A methionine in a loop of the target lay at the heart of this site, where two helices and a loop of the binder gathered around its side chain. The target was a pyridoxamine 5'-phosphate oxidase N-terminal domain-containing protein from Actinomycetes, and the design was a 63-residue minibinder. All structures and effects described here came from computation, with none measured in the laboratory.

Target sequence: MTTWQQFAAEAPELAEGVRARLAATEHHVLATLRKDGSPRVSGTEAAFHGLDLTIGSMPGAVKARDLQRDPRFALHANPGAPSSMADGDAKVSGRAVEVEGEGKEGYRDPGQPPGDFHLFRLLLDDAVLTSVENDRLVVRMWRPGEGVRRVERT

Starting design: MTNDEILEALKKIAEAYGVFEGEEGIDLAAVAEEFYEVLRENGFSPESAAEKAEDILEYMIEQ

The two are predicted to dock like this:
Amino acid sequence: MTTWQQFAAEAPELAEGVRARLAATEHHVLATLRKDGSPRVSGTEAAFHGLDLTIGSMPGAVKARDLQRDPRFALHANPGAPSSMADGDAKVSGRAVEVEGEGKEGYRDPGQPPGDFHLFRLLLDDAVLTSVENDRLVVRMWRPGEGVRRVERT
Amino acid sequence: MTNDEILEALKKIAEAYGVFEGEEGIDLAAVAEEFYEVLRENGFSPESAAEKAEDILEYMIEQ
């Protein structure tokens, strides 16, 4: 489990691909765990603030309550048009750490109303980028300390 | 409005429909639509307002 910054240091090309997918749209798909351990899927806004990948929510949001109870998450970048995999399909998983106090004001998303909100830094256990390159399916995956594994199919 | 004032307005809507009392037959789609409209009036895009309306309503239902 590492910060986004460490991921980018270990796998700069993969991190740029994942960043590009997460930056291409405002909303992505988040998986969290319900109280009974069953999965929940929700839409979420994700943003890069400085060297951190973060998600935020309004007060009284069920995904925030899930993460406060069990910090495990998976985040899938919003899938692009079905006709193109050249830009790739990106996902990450790990643990979300809530940021509290006055330090979170600099992390307020553009257009968010004033007042309190929930903010989570995402710490990563793995990242995967899947793309079609020269008519070949290419899967790149990373885990901390293991480098990037690449699989191609012809 | 601030996030807290918005949330309070949504709670009042949910209260009016009986959400906190656990009443049966509540038209949850109507509640979500009213949440959506409040969020839109406060500057959220259509996609963001829809996402947040669902997220907040689920929070209120899952006590």

That methionine, Met58, began a target loop running through Pro59, Gly60 and Ala61 into a helix bearing Val62, Lys63 and Arg65. The binder's third helix lay along this stretch, while its first helix met Pro59 and a second target loop around Pro114. Each variant was built on and compared with the working design, meaning the best one so far.

## Variant 1: E51F

The binder's Glu51, in the third helix, rested against the target's His27 and Gly43 and formed a salt bridge with its Lys63, but also sat near the like charge of its Glu45. With phenylalanine there, predicted affinity was essentially unchanged, and the starting design was retained. The ring still touched His27 and Gly43. Losing an attraction and a repulsion together may have roughly balanced out.

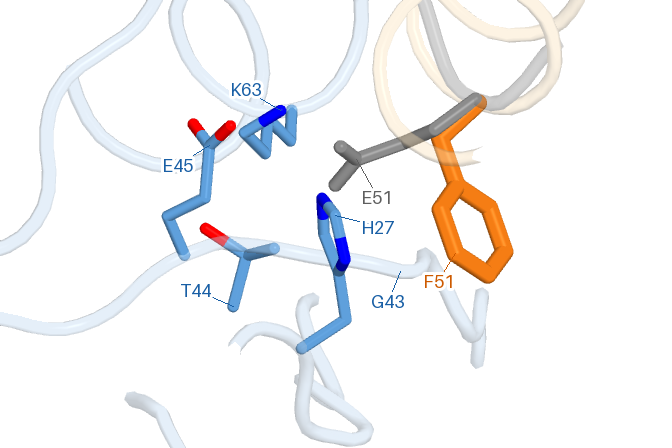
E51F beside the target's His27, Gly43, Glu45 and Lys63, with the old side chain in gray, the new one in orange and target residues in blue. Throughout, dashed lines are the polar contacts of just the one model drawn; the description keeps to bonds found in a majority of the models.

## Variant 2: D4F and E51S

Phenylalanine replaced the binder's Asp4, which only grazed the target's Pro59 and Asp116 from the first helix, and serine replaced Glu51 opposite the target's His27 and Lys63. The pair gave a predicted loss and was dropped. No reliable bound arrangement emerged, so contacts could not explain the result, and either change might have been responsible.

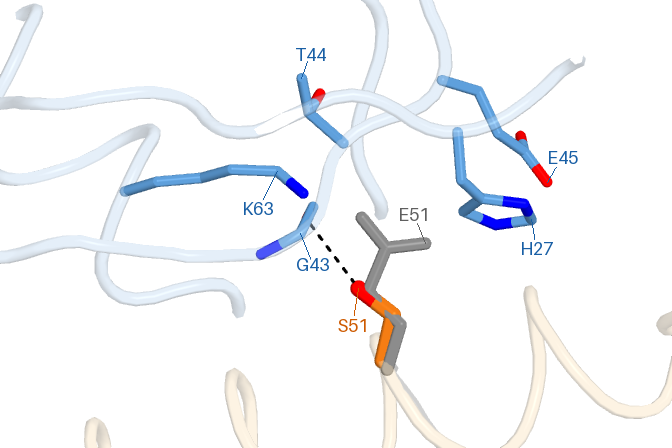
E51S with the target's His27, Gly43, Glu45 and Lys63.

## Variant 3: E51Y

The binder's Glu51, with its mixed neighbours Glu45 and Lys63 on the target, next became tyrosine. Affinity was expected to stay about level, and the change was not kept. Like phenylalanine, tyrosine leaned on the target's His27 and Gly43 without the salt bridge, suggesting that a ring fitted here but offered no net advantage.

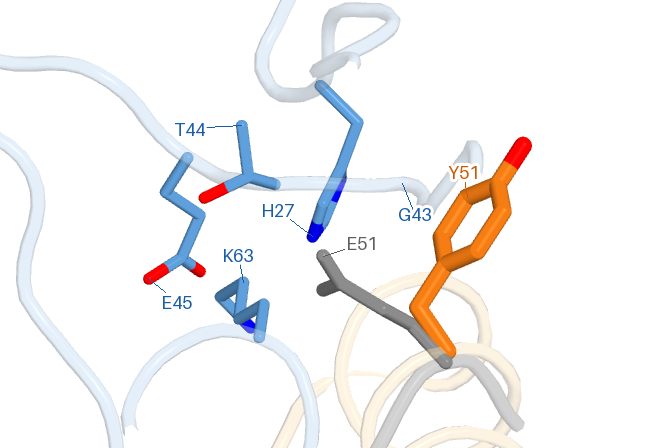
E51Y among the target's His27, Gly43, Glu45 and Lys63.

## Variant 4: Y59N

Further along the third helix, the binder's Tyr59 lay against the target's Gly60, Ala61, Val62 and Arg65, and its backbone hydrogen-bonded to that arginine. Changing it to asparagine brought a predicted gain, and this variant became the working design.

Asn59 stayed against Gly60, Ala61 and Val62, and hydrogen-bonded both to the Gly60 backbone and to Arg65. Elsewhere, the binder's Glu62 gained a salt bridge with Arg65, and its Leu7 and Leu39 reached the target's Gly60 and Met58, respectively. Loops often leave backbone groups free to pair, and a short amide probably served them better than a large ring.

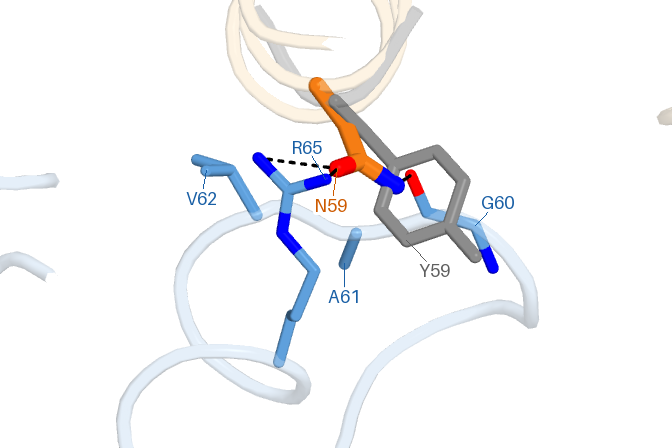
Y59N against the target's Gly60, Ala61, Val62 and Arg65.

## Variant 5: T2M and E47S

The binder's Thr2, which touched the target's Pro114, became methionine, while its Glu47, which contacted and hydrogen-bonded to the target's His27, became serine. A large predicted loss followed, and neither change was kept. The complex could not be modelled with confidence. Serine may have been too short to reach the histidine, but the two effects could not be separated.

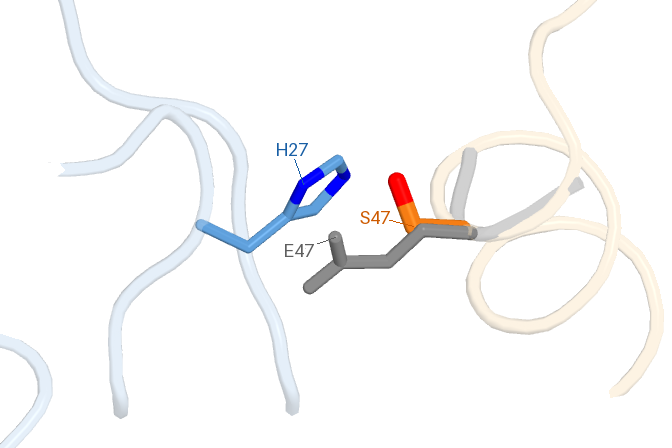
E47S near the target's His27, with the variant laid onto the earlier design's pose.

## Variant 6: F44W and E58H

Tryptophan replaced Phe44, a binder loop residue nestled against the target's Met58, Gln112 and Pro113. Histidine replaced the binder's Glu58, which paired with the target's Arg40 and touched its Val62. Together they were expected to reduce affinity sharply, so the working design stood. No trustworthy placement of the binder was found. Crowding by the larger ring and loss of the salt bridge were both plausible causes.

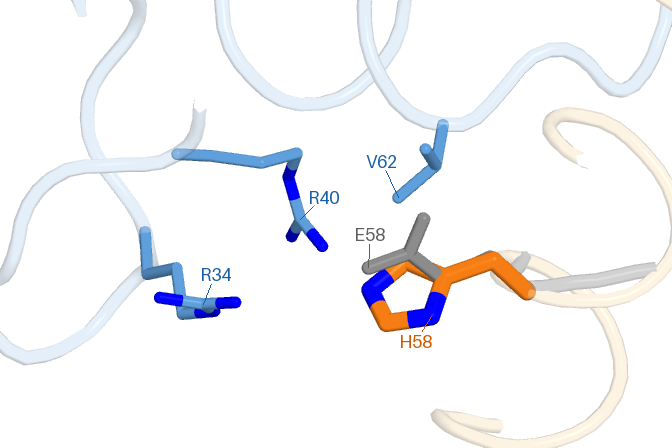
E58H with the target's Arg34, Arg40 and Val62, the variant superimposed on the earlier design's pose.

## Variant 7: E51N

In the working design, the binder's Glu51 touched the target's Gly43 and still lay near its Glu45 and Lys63. Asparagine made no appreciable difference to predicted affinity and was not adopted. It kept only the Gly43 contact. Since an amide did about as well as the acid, as the rings had earlier, the position seemed not to need a charge.

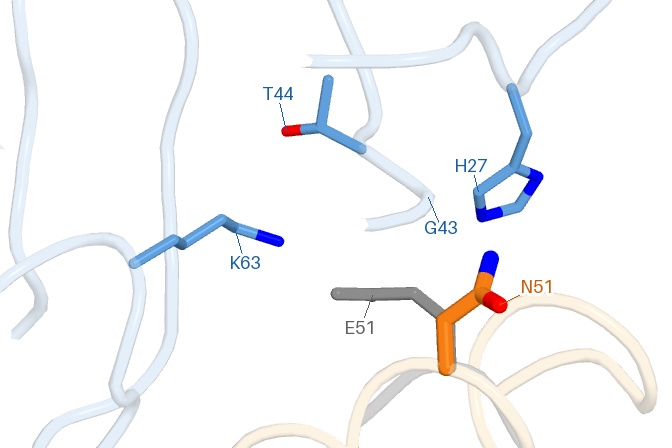
E51N alongside the target's His27, Gly43, Thr44 and Lys63.

## Variant 8: E62W

Near the end of the third helix, the binder's Glu62 formed salt bridges with the target's Arg34, Arg40 and Arg65. Putting tryptophan there caused a large predicted loss, and the variant was discarded. Its binding geometry was uncertain, but clustered arginines create a strongly positive patch, which a carboxylate probably complemented far better than a bulky neutral ring.

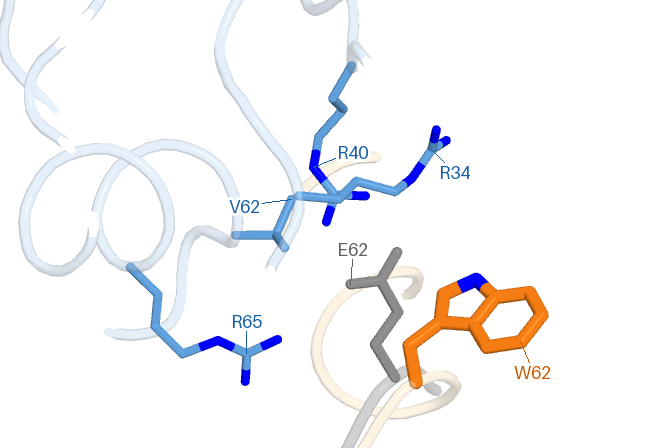
E62W facing the target's Arg34, Arg40, Val62 and Arg65.

## Variant 9: F44K

The binder's Phe44, in contact with the target's Met58, Gln112 and Pro113, was changed to lysine. This was expected to reduce affinity, and phenylalanine stayed. Lys44 held on to Pro113 alone. A slender, charged side chain likely covered the nonpolar methionine and proline surface less well than an aromatic face.

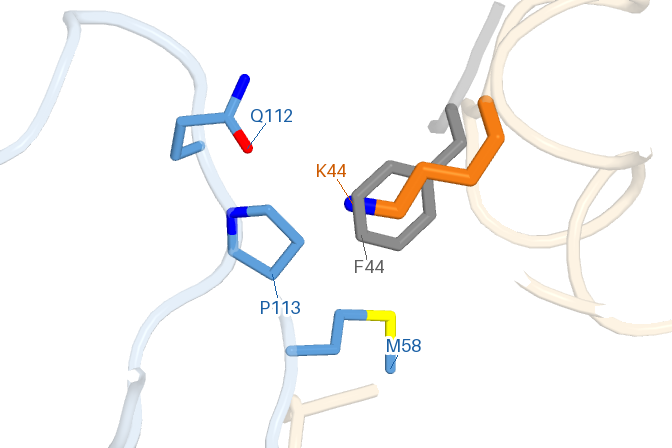
F44K next to the target's Met58, Gln112 and Pro113.

## Variant 10: D55I

The binder's Asp55, in the third helix, sat where the target's loop turned into a helix. There it touched Ala61, hydrogen-bonded to the backbone of Val62 and Lys63, and made a salt bridge with Lys63. Isoleucine produced a large predicted loss and was set aside. No dependable model of the complex resulted. A branched hydrocarbon cannot form side-chain hydrogen bonds, and it may also have obstructed the close approach of the two backbones.

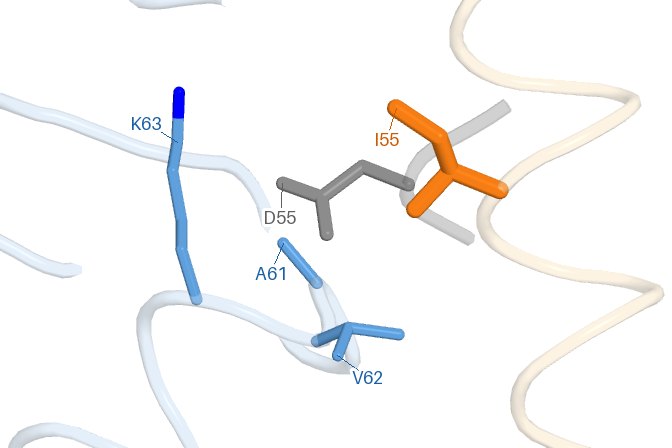
D55I at the target's Ala61, Val62 and Lys63.

## Variant 11: E62Y

Tyrosine took the place of the binder's Glu62, the partner of the target's Arg34, Arg40 and Arg65. Predicted affinity fell steeply, so glutamate remained. As with tryptophan, the binder could not be placed reliably. A ring tipped with a hydroxyl was apparently no substitute for a negative charge among these arginines.

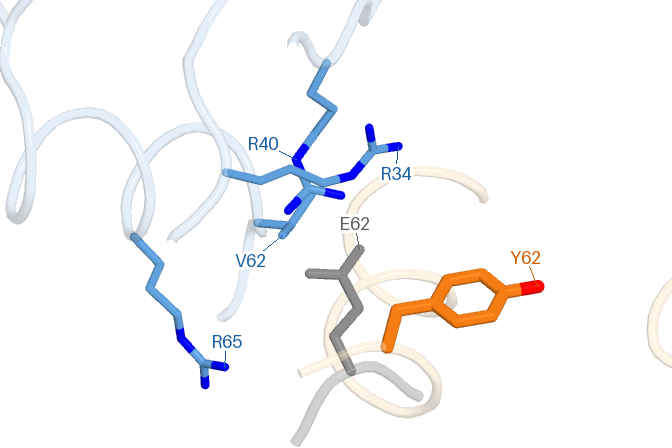
E62Y opposite the target's Arg34, Arg40, Val62 and Arg65.

## Variant 12: D4E and K52E

Two binder residues became glutamate: Asp4, which just brushed the target's Pro59, and Lys52 in the third helix, which touched the target's Met58 and formed a salt bridge with its Glu45. The combination was expected to enhance affinity, and both changes entered the working design.

The longer Glu4 reached the target's Gly115 and hydrogen-bonded to its Asp116 backbone. Glu52 lay against the target's Ser57 and Met58, bonding to the backbone of the latter. The binder's Glu51 traded its salt bridge for a hydrogen bond to the target's His27, while Leu7 and Leu39 lost the contacts they had gained with Y59N. The new bonds to backbone may have outweighed the lost ion pairs, although neither change could be credited alone.

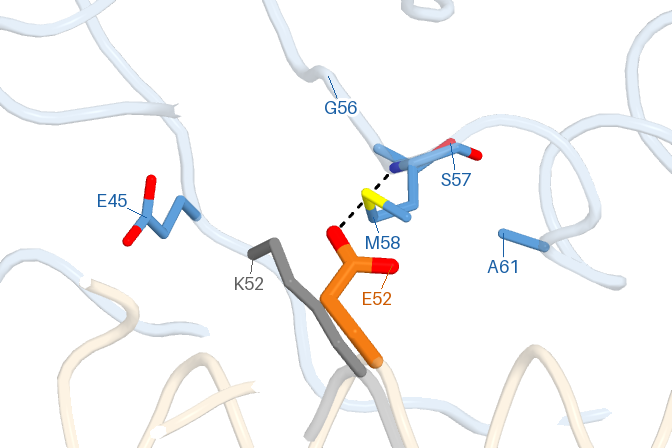
K52E with the target's Glu45, Ser57, Met58 and Ala61.

## Variant 13: I56H

The binder's Ile56, which pressed on the target's Met58 from the third helix, became histidine. The predicted loss was large, and isoleucine was retained. His56 still touched Met58 and also reached the target's Gly60, but the binder's Asn59 no longer nestled against that glycine, its Glu52 left the target's Ser57, and bonding around its Asp55 shifted. The polar ring probably suited methionine poorly and disturbed its own neighbours.

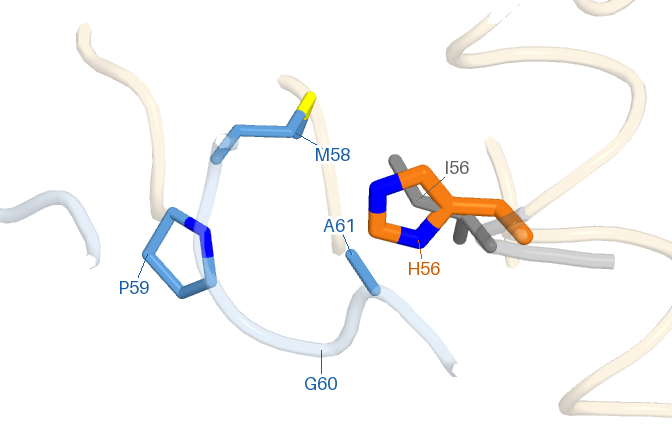
I56H along the target's Met58, Pro59, Gly60 and Ala61.

## Variant 14: D55Y

Tyrosine replaced the binder's Asp55, which at this stage contacted the target's Ala61, Val62 and Lys63, with a backbone-to-backbone hydrogen bond to Val62 and a salt bridge to Lys63. The change was expected to reduce affinity greatly and was not carried forward. Modelling gave no convincing complex. As with isoleucine, a bulky side chain likely had too little room so near the target's backbone.

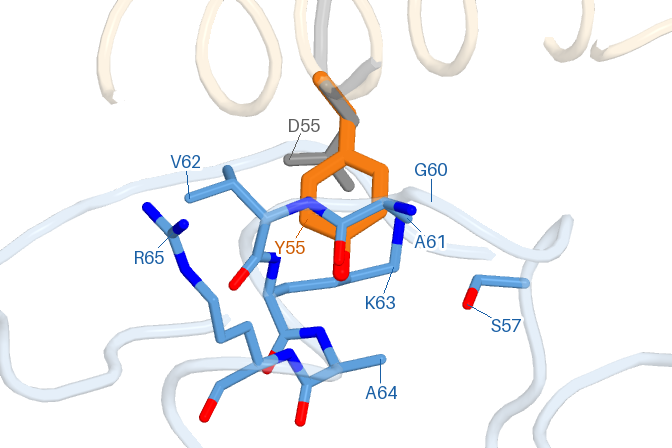
D55Y near the target's Ser57 and Gly60 through Arg65, with the variant overlaid on the earlier design's pose.

## Variant 15: L7W

In the first helix, the binder's Leu7 rested on the target's Pro59. Exchanging it for tryptophan led to a large predicted loss, leaving the working design as it was. Trp7 touched the target's Gly60 instead of the proline. Losing a snug nonpolar fit may have contributed, though the modest shifts in contacts did not fully explain the size of the effect.

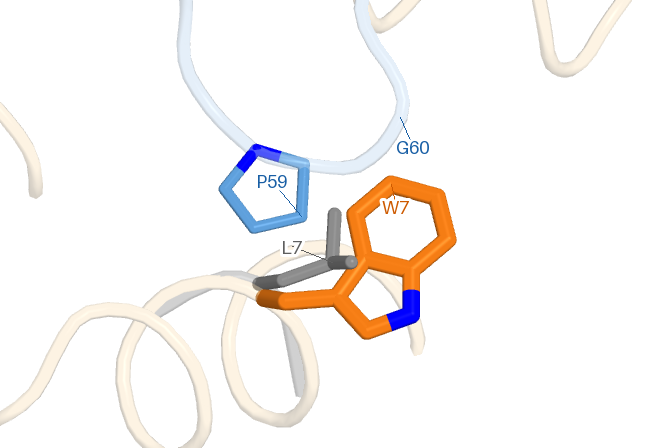
L7W beside the target's Pro59 and Gly60.

## Variant 16: D55S

Serine was placed at the binder's position 55, where aspartate touched the target's Ala61 and Val62 and paired with its Lys63. The result was a predicted gain, and the change joined the working design.

Ser55 kept the Ala61 contact and the backbone-to-backbone bond with Val62, and added hydrogen bonds to the backbone of Val62 and Lys63. The binder's Glu52 took over the salt bridge to Lys63. Backbone NH groups at the start of a helix lack partners within it, and a small hydroxyl probably capped them well. Across the variants at this position, small size and hydrogen bonding appeared to matter more than charge.

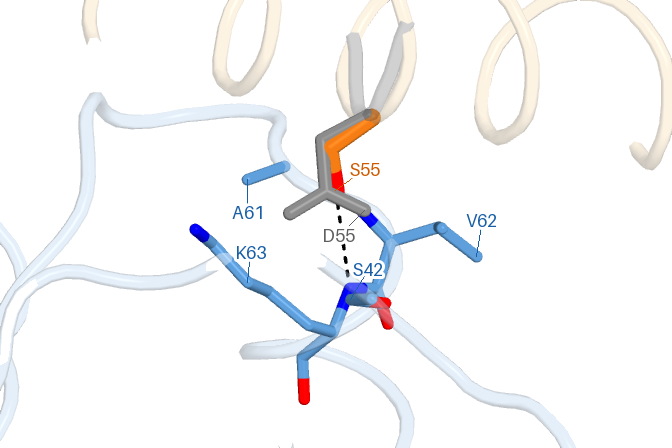
D55S with the target's Ser42, Ala61, Val62 and Lys63.

## The resulting design

The best design overall was variant 16, carrying D4E, K52E, D55S and Y59N. It showed a large predicted gain over the start, and its interface was modelled with confidence.

Final sequence: MTNEEILEALKKIAEAYGVFEGEEGIDLAAVAEEFYEVLRENGFSPESAAEEAESILENMIEQ

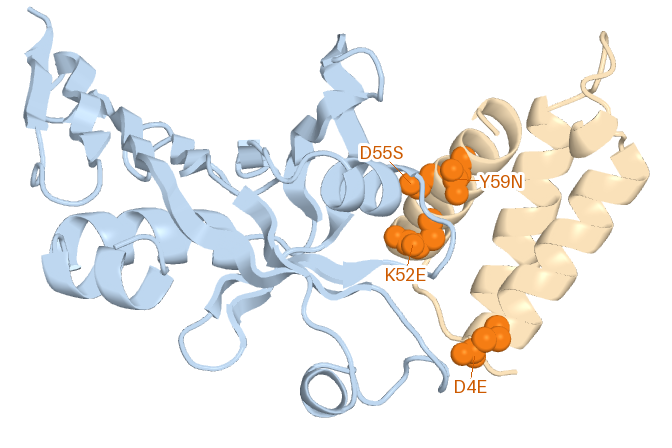
The whole final complex, with the target in pale blue, the binder in pale orange and side chains that differ from the start as orange spheres.

## What this target wanted from a binder

The predictions favored polar side chains sized to reach the target's exposed backbone, a feature shared by every gain. On the binder, that meant serine at 55 for the target's Val62 and Lys63, and asparagine at 59 for its Gly60. Glutamates at 4 and 52, tested only together, reached the target's Asp116 and Met58.

They also favored keeping the binder's nonpolar Leu7, Phe44 and Ile56 around the target's Met58, Pro59 and Pro113, and an acid at binder position 62 facing the arginine cluster. The binder's Glu58 served the same cluster, but the case for keeping it, like that for Thr2 and Glu47, rested on a paired change. Binder position 51 accepted rings or an amide without benefit.

The changes to avoid, by these predictions, were bulk at binder position 55, aromatic rings at 62, tryptophan at 7, and polar or charged replacements at 44 and 56, where the binder covered the target's methionine.